# Side-chain swaps in an antibody Fv modelled against a Thermocrinis PepSY domain-containing protein

The target is a PepSY domain-containing protein from Thermocrinis, possibly a single domain of it.

Target sequence: MMSWMLGMLIVGYALASDTCTGVISAEDAIRYARQYVGEVKSVHLSKNRHGECYYRVRGTEGSAVVDARDGKLLRFYRKR

Starting Fv, numbered sequentially along each chain: VH: EVQLVESGGGLIQPGGSLRLSCAASGLTIYDFAMSWVRQAPGKGLEWVSVLHANGSTYYAGSVKGRFTISRDNSKNTLYLQMNSLRAEDTAVYYCARVPFARGMDVWGQGTTVTVSS VL: DIQMTQSPSSLSASVGDRVTITCRASQSVDDYLNWYQQKPGKAPKLLIYAASNLQSGVPSRFSGSGSGTDFTLTISSLQPEDFATYYCQQVDLKLLVTFGPGTKVDIK

The predicted pose of the binder on its target:
């Protein structure tokens, strides 16, 4: 929550109302999603209404939702 | 050029063990889900195992508990440790990359395992 | 577990023939269905991915259709190099893979 205000100089920033703790890196989420989405275009860390953190990774073949703690694929949406 | 090359096949007696290798070039094994697929003489393709980029492993029921998939990222090599081999494990063994959206687009040439008394 | 079937198990055809091969899944696989060609002594070669998308470098006489449980591979005009065995294949979100039993296309 408060730590990303200091990261505006160089490092990434996740402006969420609550922080996600114990999460895999965005780099790992990309690596785990690659077999689903192809070349990665974007990655975004989010939290659902139940407080569960996830990465949404968009790529050339579609989008993947990856559990932020263990990298398990939760959903895949193929690009049409 | 992307290439996968299997090795380590041979003739082994039932109950024996063998380790297959799949050396990759032009792709980084650490970044992809990798799989073993086998084909018994005159038979169809049978999926054996997958290793996800996150380290998760899954096995076909016929090999679970006997076979172990692994990788050595420093050597860019995938492995299949096969224990308690049976006659029905006789096959050509292929490694392949598994992009879900695009199918198994990269395959090795295969290595032959023969389990015979 | 998903069971895959293919029909026919084998067929004989002449150069120039239209060939149709069917694949059926025991439950819906949406369009996550791929087709492979395999010649004796060679690794399989990807032809069609996601039910209907032609892999790069594959001739346009090959096409795929279907969704859900019923899928078709069509060769519009059979060529001498097309005599091979053809496999359908589904993959799930855990990357567990199931191949169909194969369809052998022989020279008549």
């Amino acid at each position: 929550m408060m730590s990303w205000m200091l990261g505006m100089l160089i490092v990434g920033y996740a402006l969420a109302s609550d922080t996600c703790t114990g999460v895999i890196s965005a780099e790992d989420a990309i690596r785990y999603a690659r077999q689903y989405v192809g070349e990665v275009k974007s990655v975004h860390l989010s939290k659902n209404r139940h407080g569960e953190c996830y990465y949404r990774v968009r790529g050339t073949e579609g989008s993947a939702v990856v559990d932020a703690r263990d990298g398990k694929l939760l959903r895949f949406y193929r690009k049409r | 050029e992307v290439q996968l090359v299997e090795s380590g096949g041979g003739l082994i007696q039932p109950g024996g063990s063998l380790r297959l290798s799949c050396a990759a070039s032009g792709l980084t094994i650490y970044d992809f889900a990798m799989s073993w697929v086998r084909q018994a003489p005159g038979k169809g393709l049978e999926w054996v195992s997958v290793l996800h980029a996150n380290g998760s492993t899954y096995y076909a029921g016929s090999v679970k508990g006997r076979f172990t998939i692994s990788r050595d990222n420093s050597k860019n090599t995938l492995y299949l440790q096969m224990n308690s081999l049976r006659a029905e494990d006789t096959a050509v063994y292929y490694c392949a990359r598994v992009p879900f959206a695009r199918g198994m687009d990269v395959w090795g040439q295969g290595t032959t395992v023969t389990v015979s008394s | 577990d998903i069971q895959m079937t293919q029909s026919p198990s084998s067929l004989s055809a002449s150069v120039g023939d239209r060939v149709t091969i069917t694949c059926r899944a025991s439950q819906s696989v949406d369009d996550y269905l791929n087709w492979y060609q395999q010649k004796p002594g060679k690794a399989p070669k990807l032809l069609i991915y996601a039910a209907s998308n032609l892999q790069s470098g594959v001739p346009s006489r090959f096409s795929g259709s279907g969704s859900g449980t019923d899928f078709t591979l069509t060769i519009s005009s059979l060529q001498p190099e097309d005599f091979a065995t053809y496999y359908c294949q589904q993959v799930d979100l855990k990357l567990l893979v199931t191949f169909g039993p194969g369809t052998k296309v022989d020279i008549k």

Every structure, and every gain, loss or tie described here, is computed rather than measured.

## Trial 1: heavy-chain F32L

The heavy-chain swap F32L, in CDR-H1, is predicted to destabilize the complex severely. In the starting design, the phenylalanine ring rests against R34 in a target helix. With leucine, no reliable binding pose emerges, so its contacts cannot be described. A broad, flat ring probably covers the long arginine side chain better than a smaller, branched group can. The starting design remains the incumbent.

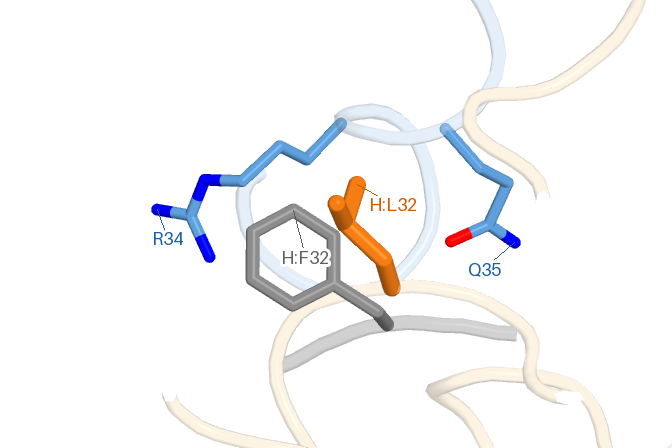
Heavy-chain F32L is laid onto the earlier pose near target R34 and Q35, with the old side chain gray, the new one orange and target residues blue. Each close-up shows one of several predicted models, with close polar atoms joined by dashes; only those that persist from model to model count as bonds in the text.

## Trial 2: heavy-chain H52S

Heavy-chain H52S, in CDR-H2, comes out behind in the prediction. The histidine only grazes target Y36, and the serine only grazes target Q35. Such faint contacts do not explain the loss, although the larger ring may help fill the space beside the helix. H52 stays.

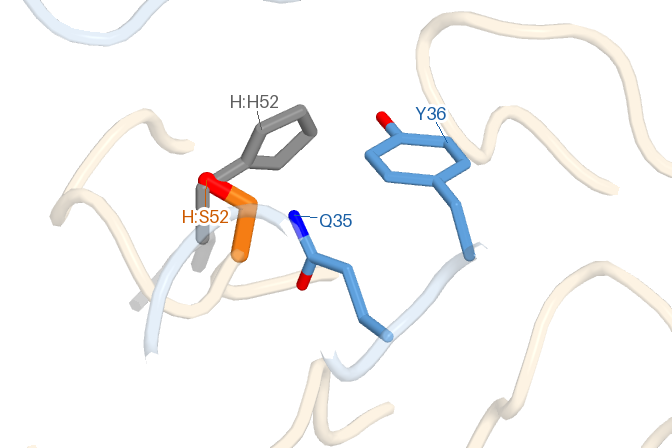
Heavy-chain H52S is shown with target Q35 and Y36.

## Trial 3: heavy-chain V98L

In CDR-H3, heavy-chain V98L is predicted to be harmless, with no clear benefit. Both side chains make only glancing contact with target Q35. Elsewhere, heavy-chain H52 gains a hydrogen bond to that glutamine, while light-chain D31 loses its salt bridge to target R80. These changes may offset one another, and the incumbent keeps valine.

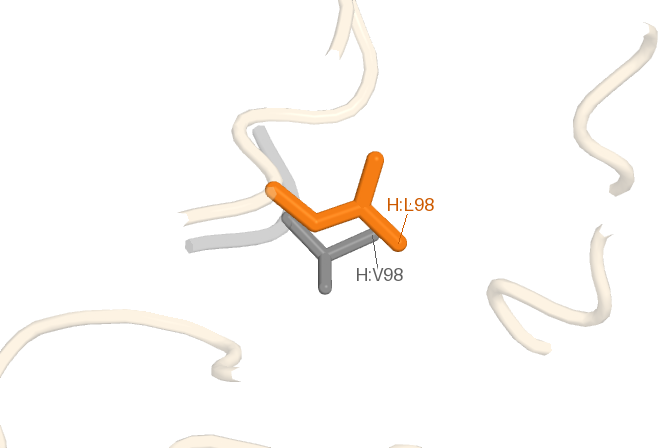
Heavy-chain V98L is shown, with no target residue near enough to be drawn.

## Trial 4: heavy-chain Y30S

Heavy-chain Y30S, in CDR-H1, gives a large predicted loss. The tyrosine lies against target R31 and hydrogen-bonds to it through both backbone and side chain, whereas the serine variant cannot be placed on the target with confidence. Serine retains a hydroxyl but has neither the reach nor the surface of the ring, which suggests that a small polar group is insufficient here. The swap is dropped.

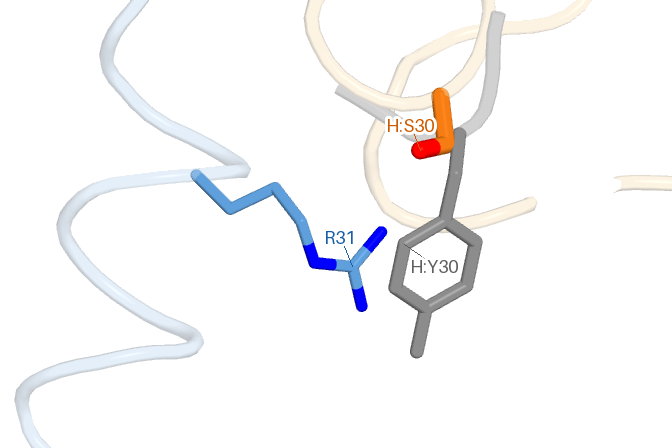
Heavy-chain Y30S is laid onto the earlier pose beside target R31.

## Trial 5: heavy-chain N54S and light-chain L95P

Together, heavy-chain N54S and light-chain L95P are computed to be strongly unfavorable. In the incumbent, N54 in CDR-H2 touches target Y32 and hydrogen-bonds to the backbone of target G71, while L95 in CDR-L3 sits against target Q35 and Y36. The variant has no dependable pose. Serine shortens a polar side chain and proline constrains a loop backbone, but this trial cannot separate their effects. Neither is adopted.

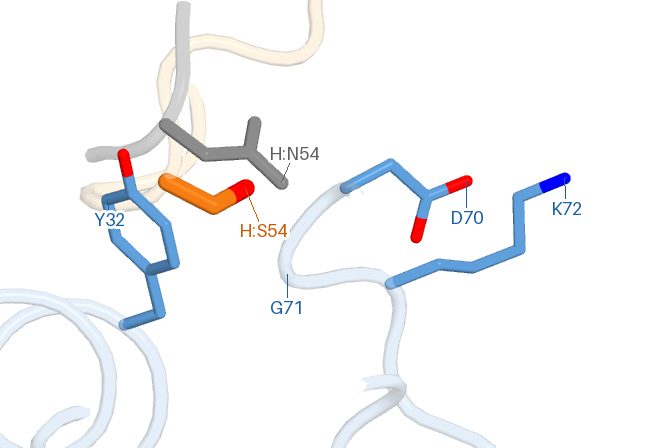
Heavy-chain N54S is laid onto the earlier pose near target Y32, D70, G71 and K72.

## Trial 6: heavy-chain A53Q

Heavy-chain A53Q, in CDR-H2, is predicted to be very harmful. Alanine fits against target R31 and Y32, with its backbone hydrogen-bonded to R31. Glutamine keeps that bond and adds hydrogen bonds to target Q35 and the R31 backbone.

However, the pose shifts, and heavy-chain D31, F32 and A33 lose their packing against target R31, R34 and Q35, respectively. The longer side chain appears to pry CDR-H1 away from the helix, costing more than its new bonds return. Alanine is retained.

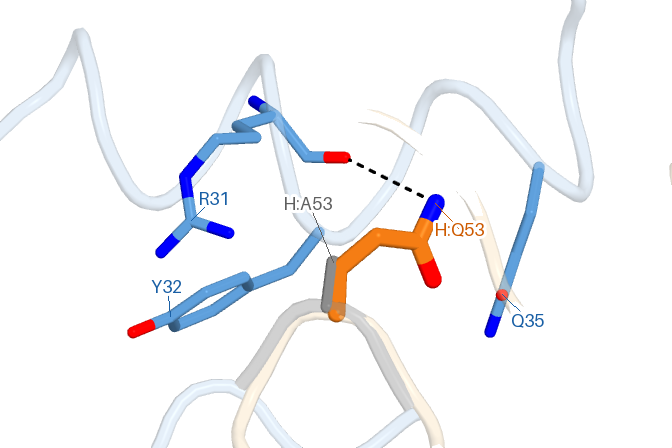
Heavy-chain A53Q is shown with target R31, Y32 and Q35.

## Trial 7: heavy-chain F32W

Heavy-chain F32W is predicted to stabilize the complex. Tryptophan preserves the contact that phenylalanine makes with target R34 and extends it to target Q35. Taken with the leucine result, this suggests that the position benefits from a wide aromatic face spanning neighboring helix residues. The variant becomes the incumbent.

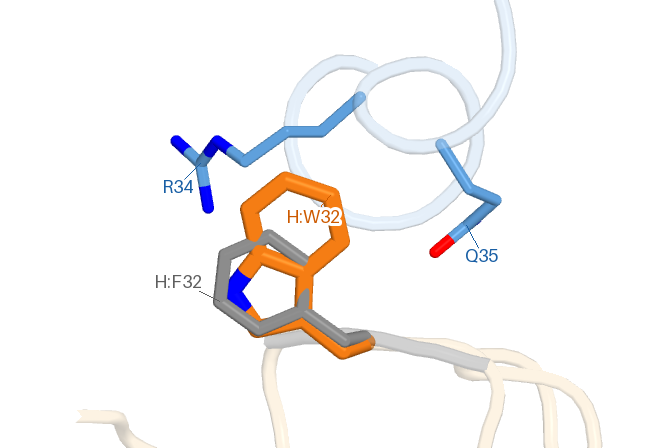
Heavy-chain F32W is shown with target R34 and Q35.

## Trial 8: heavy-chain P99R

The CDR-H3 swap heavy-chain P99R yields a predicted gain. Proline merely brushes target Q35, while arginine forms a salt bridge with E61 in a target loop. A long, positive side chain suits this acidic spot, and the charge pairing is the likely source of the benefit, although removing proline may also relax CDR-H3. The incumbent now carries heavy-chain F32W/P99R.

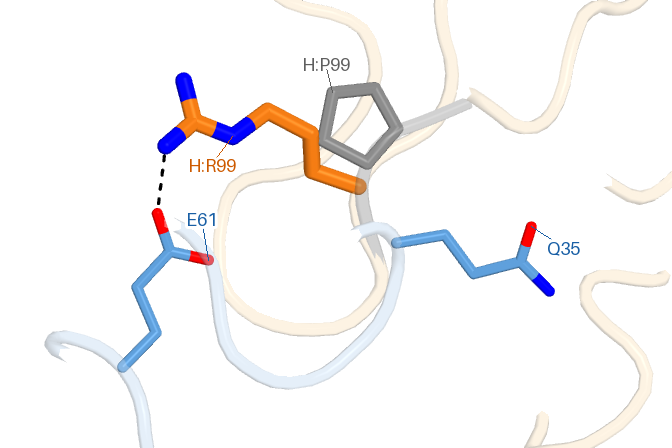
Heavy-chain P99R is shown with target Q35 and E61.

## Trial 9: heavy-chain F100L and light-chain Y32V

Combining heavy-chain F100L with light-chain Y32V is computed to be roughly neutral. In CDR-H3, leucine keeps both the phenylalanine's packing against target Y36 and F76 and its main-chain hydrogen bond with target Q35. In CDR-L1, valine gives up the tyrosine's contact with target R78 and finds no stable replacement.

Heavy-chain N54 gains a hydrogen bond to the target D70 backbone, and heavy-chain A101 meets target F76. Meanwhile, the hydrogen bonds from heavy-chain H52 to target Q35 and from the light-chain L93 backbone to target Y36 disappear. Neither ring seems essential, though compensation could hide a cost. The incumbent is unchanged.

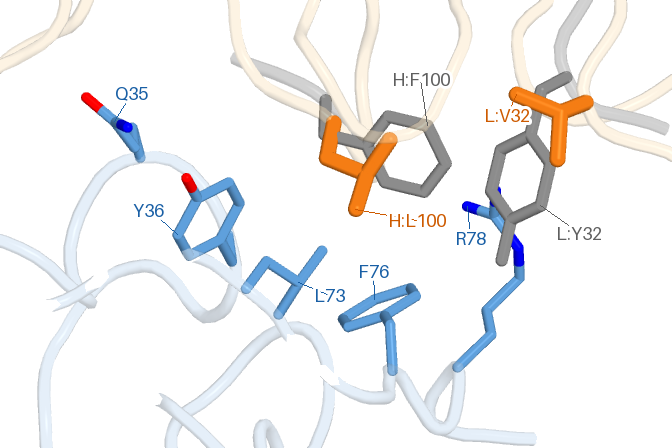
Heavy-chain F100L and light-chain Y32V are shown with target Q35, Y36, L73, F76 and R78.

## Trial 10: heavy-chain F100V

Heavy-chain F100V comes out level with the incumbent in the prediction. Valine still reaches target Y36 and F76 and keeps the main-chain bond to target Q35, while light-chain D31 regains its salt bridge to target R80. With phenylalanine, leucine and valine all accommodated, backbone placement and hydrophobic character probably matter more here than size. F100 stays.

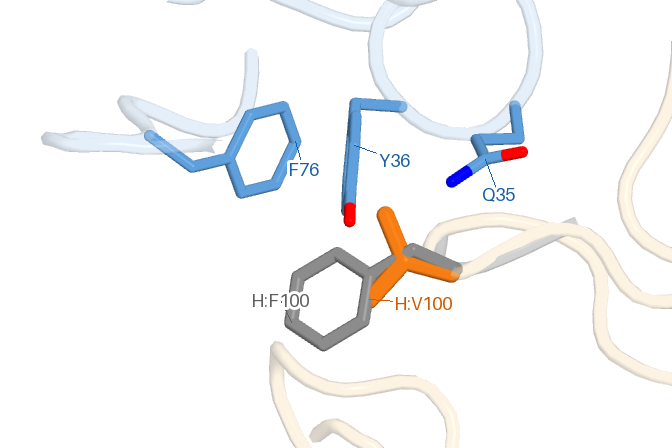
Heavy-chain F100V is shown with target Q35, Y36 and F76.

## Trial 11: heavy-chain R99S and light-chain L95F

Heavy-chain R99S with light-chain L95F falls far behind in the prediction. Serine forfeits the salt bridge to target E61 and only skims target Q35. Phenylalanine contacts target Q35 and Y36, as leucine does. Losing the charge pair plausibly contributes, but the bulkier ring may also fit poorly, and the pair does not show how the cost is divided. Both swaps are discarded.

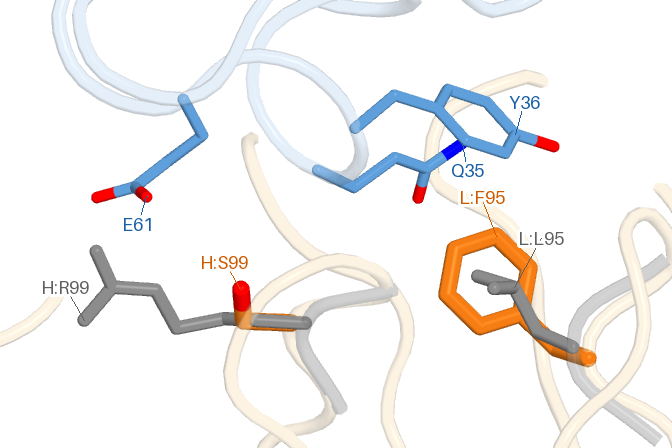
Light-chain L95F and heavy-chain R99S are shown with target Q35, Y36 and E61.

## Trial 12: light-chain D31N/Y32F

Light-chain D31N/Y32F, in CDR-L1, makes little predicted difference. Asparagine replaces the aspartate's salt bridge to target R78 with a hydrogen bond. Phenylalanine keeps the tyrosine's contact with R78 and also touches target F76. This strand surface appears to accept a neutral polar partner, at least alongside the altered ring. Neither swap is carried forward.

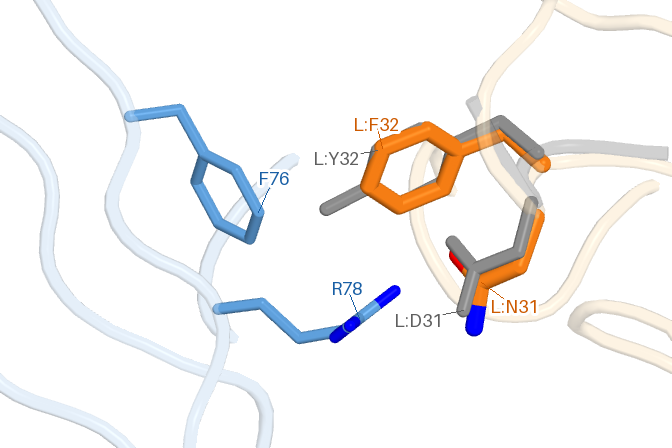
Light-chain D31N/Y32F is shown with target F76 and R78.

## Trial 13: light-chain L95Y

On its own, light-chain L95Y is predicted to destabilize the complex greatly. Tyrosine keeps the leucine's contacts with target Q35 and Y36 and adds a hydrogen bond to the Q35 backbone, and light-chain L93 gains contact with target F76.

The heavy chain, however, loses the packing of D31 against target R34, the packing of A33 against target Q35, and the H52 hydrogen bond to Q35. The ring probably crowds a region that both chains share. Since the paired trials with proline and phenylalanine also lose heavily, leucine's size and shape may be hard to replace. It stays.

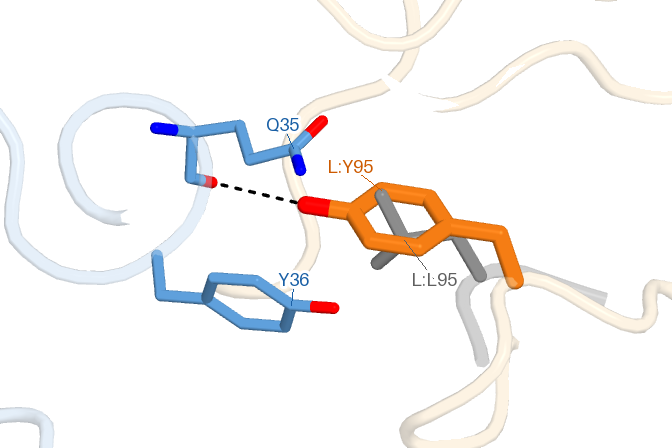
Light-chain L95Y is shown with target Q35 and Y36.

## Trial 14: light-chain L93E

Light-chain L93E, in CDR-L3, is predicted to be harmless but no better. Like leucine, glutamate lies against target L73 and hydrogen-bonds through its backbone to target Y36. The backbone bond needs no particular side chain, and the glutamate's methylene groups may supply enough nonpolar contact. The incumbent keeps leucine.

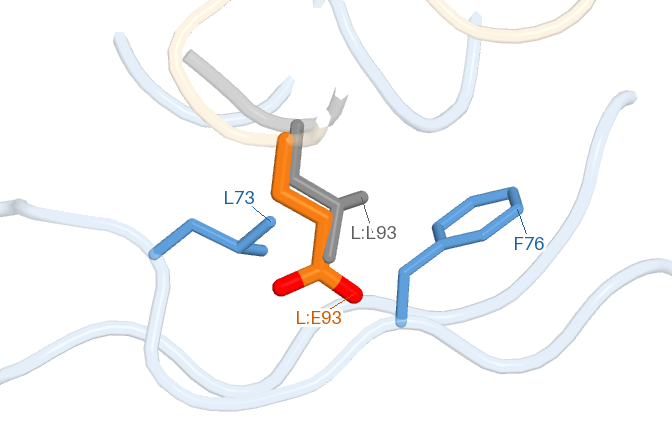
Light-chain L93E is shown with target L73 and F76.

## Trial 15: heavy-chain Y30F

Heavy-chain Y30F brings neither a clear predicted gain nor a loss. Phenylalanine retains the packing and backbone hydrogen bond to target R31 but lacks the hydroxyl for the side-chain bond. Heavy-chain D31 also loses its packing against target R34. Set beside the serine result, this points to the ring as the important part of Y30. The swap is not kept.

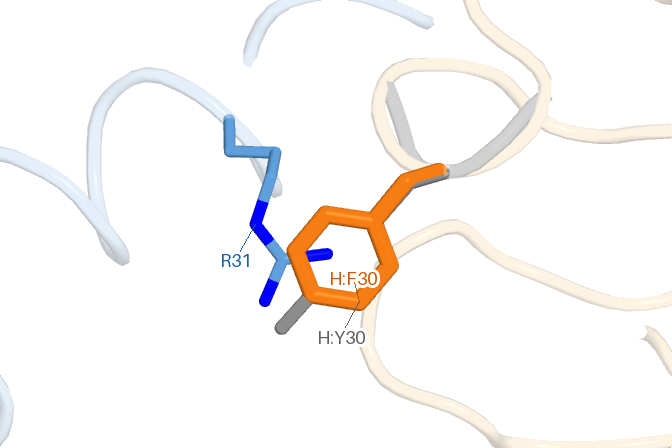
Heavy-chain Y30F is shown with target R31.

## Trial 16: heavy-chain N54S/A101V

Heavy-chain N54S/A101V is computed to be favorable. Serine stays in contact with target Y32 but loses the asparagine's hydrogen bond to the target G71 backbone. In CDR-H3, alanine hardly reaches target Y36 and E61, whereas valine nestles against target E61, F76 and R78.

Better filling of that space is a plausible explanation, but neither swap is tested alone. The tolerance of serine here also suggests that light-chain L95P drives the loss in trial 5, although the backgrounds differ. Both swaps enter the incumbent.

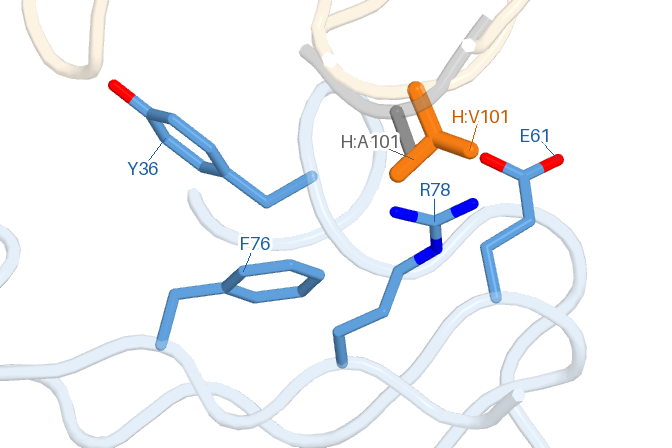
Heavy-chain A101V is shown with target Y36, E61, F76 and R78.

## The resulting design and the target's preferences

The best design carries heavy-chain F32W/N54S/P99R/A101V and the original light chain. It comes out far ahead of the starting design in the prediction, with a confidently modelled interface.

Final Fv: VH: EVQLVESGGGLIQPGGSLRLSCAASGLTIYDWAMSWVRQAPGKGLEWVSVLHASGSTYYAGSVKGRFTISRDNSKNTLYLQMNSLRAEDTAVYYCARVRFVRGMDVWGQGTTVTVSS VL: DIQMTQSPSSLSASVGDRVTITCRASQSVDDYLNWYQQKPGKAPKLLIYAASNLQSGVPSRFSGSGSGTDFTLTISSLQPEDFATYYCQQVDLKLLVTFGPGTKVDIK

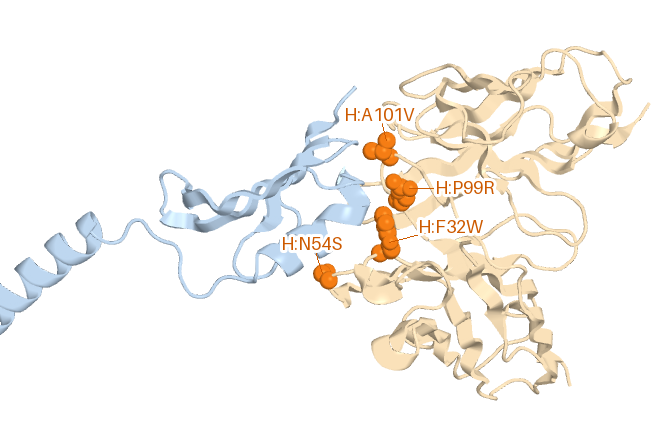
The whole final complex is shown with the target pale blue, the binder pale orange and the side chains that differ from the start as orange spheres.

The predictions favor a close fit along the target's helical residues R31, Y32, R34, Q35 and Y36. They call for an aromatic ring at heavy-chain 30 against target R31, and a large one, preferably tryptophan, at heavy-chain 32 across target R34 and Q35. Histidine is preferred to serine at heavy-chain 52, where it hydrogen-bonds to target Q35 in the final model. A small alanine suits heavy-chain 53, and leucine suits light-chain 95.

Beyond the helix, they favor arginine at heavy-chain 99 to pair with target E61. A hydrophobic residue at heavy-chain 100 covers target Y36 and F76, and valine at heavy-chain 101, judged together with serine at 54, appears useful against target E61, F76 and R78. The salt bridges from heavy-chain D31 to target R34 and from heavy-chain R102 to target E61 are present in the final model, but their value is untested. Heavy-chain 98 and light-chain 31, 32 and 93 tolerate the swaps tried without a predicted benefit.

The predictions argue against removing the rings at heavy-chain 30 and 32, and against adding bulk at heavy-chain 53 or light-chain 95. At those last two positions, new hydrogen bonds do not appear to repay the loss of the heavy chain's fit against the helix.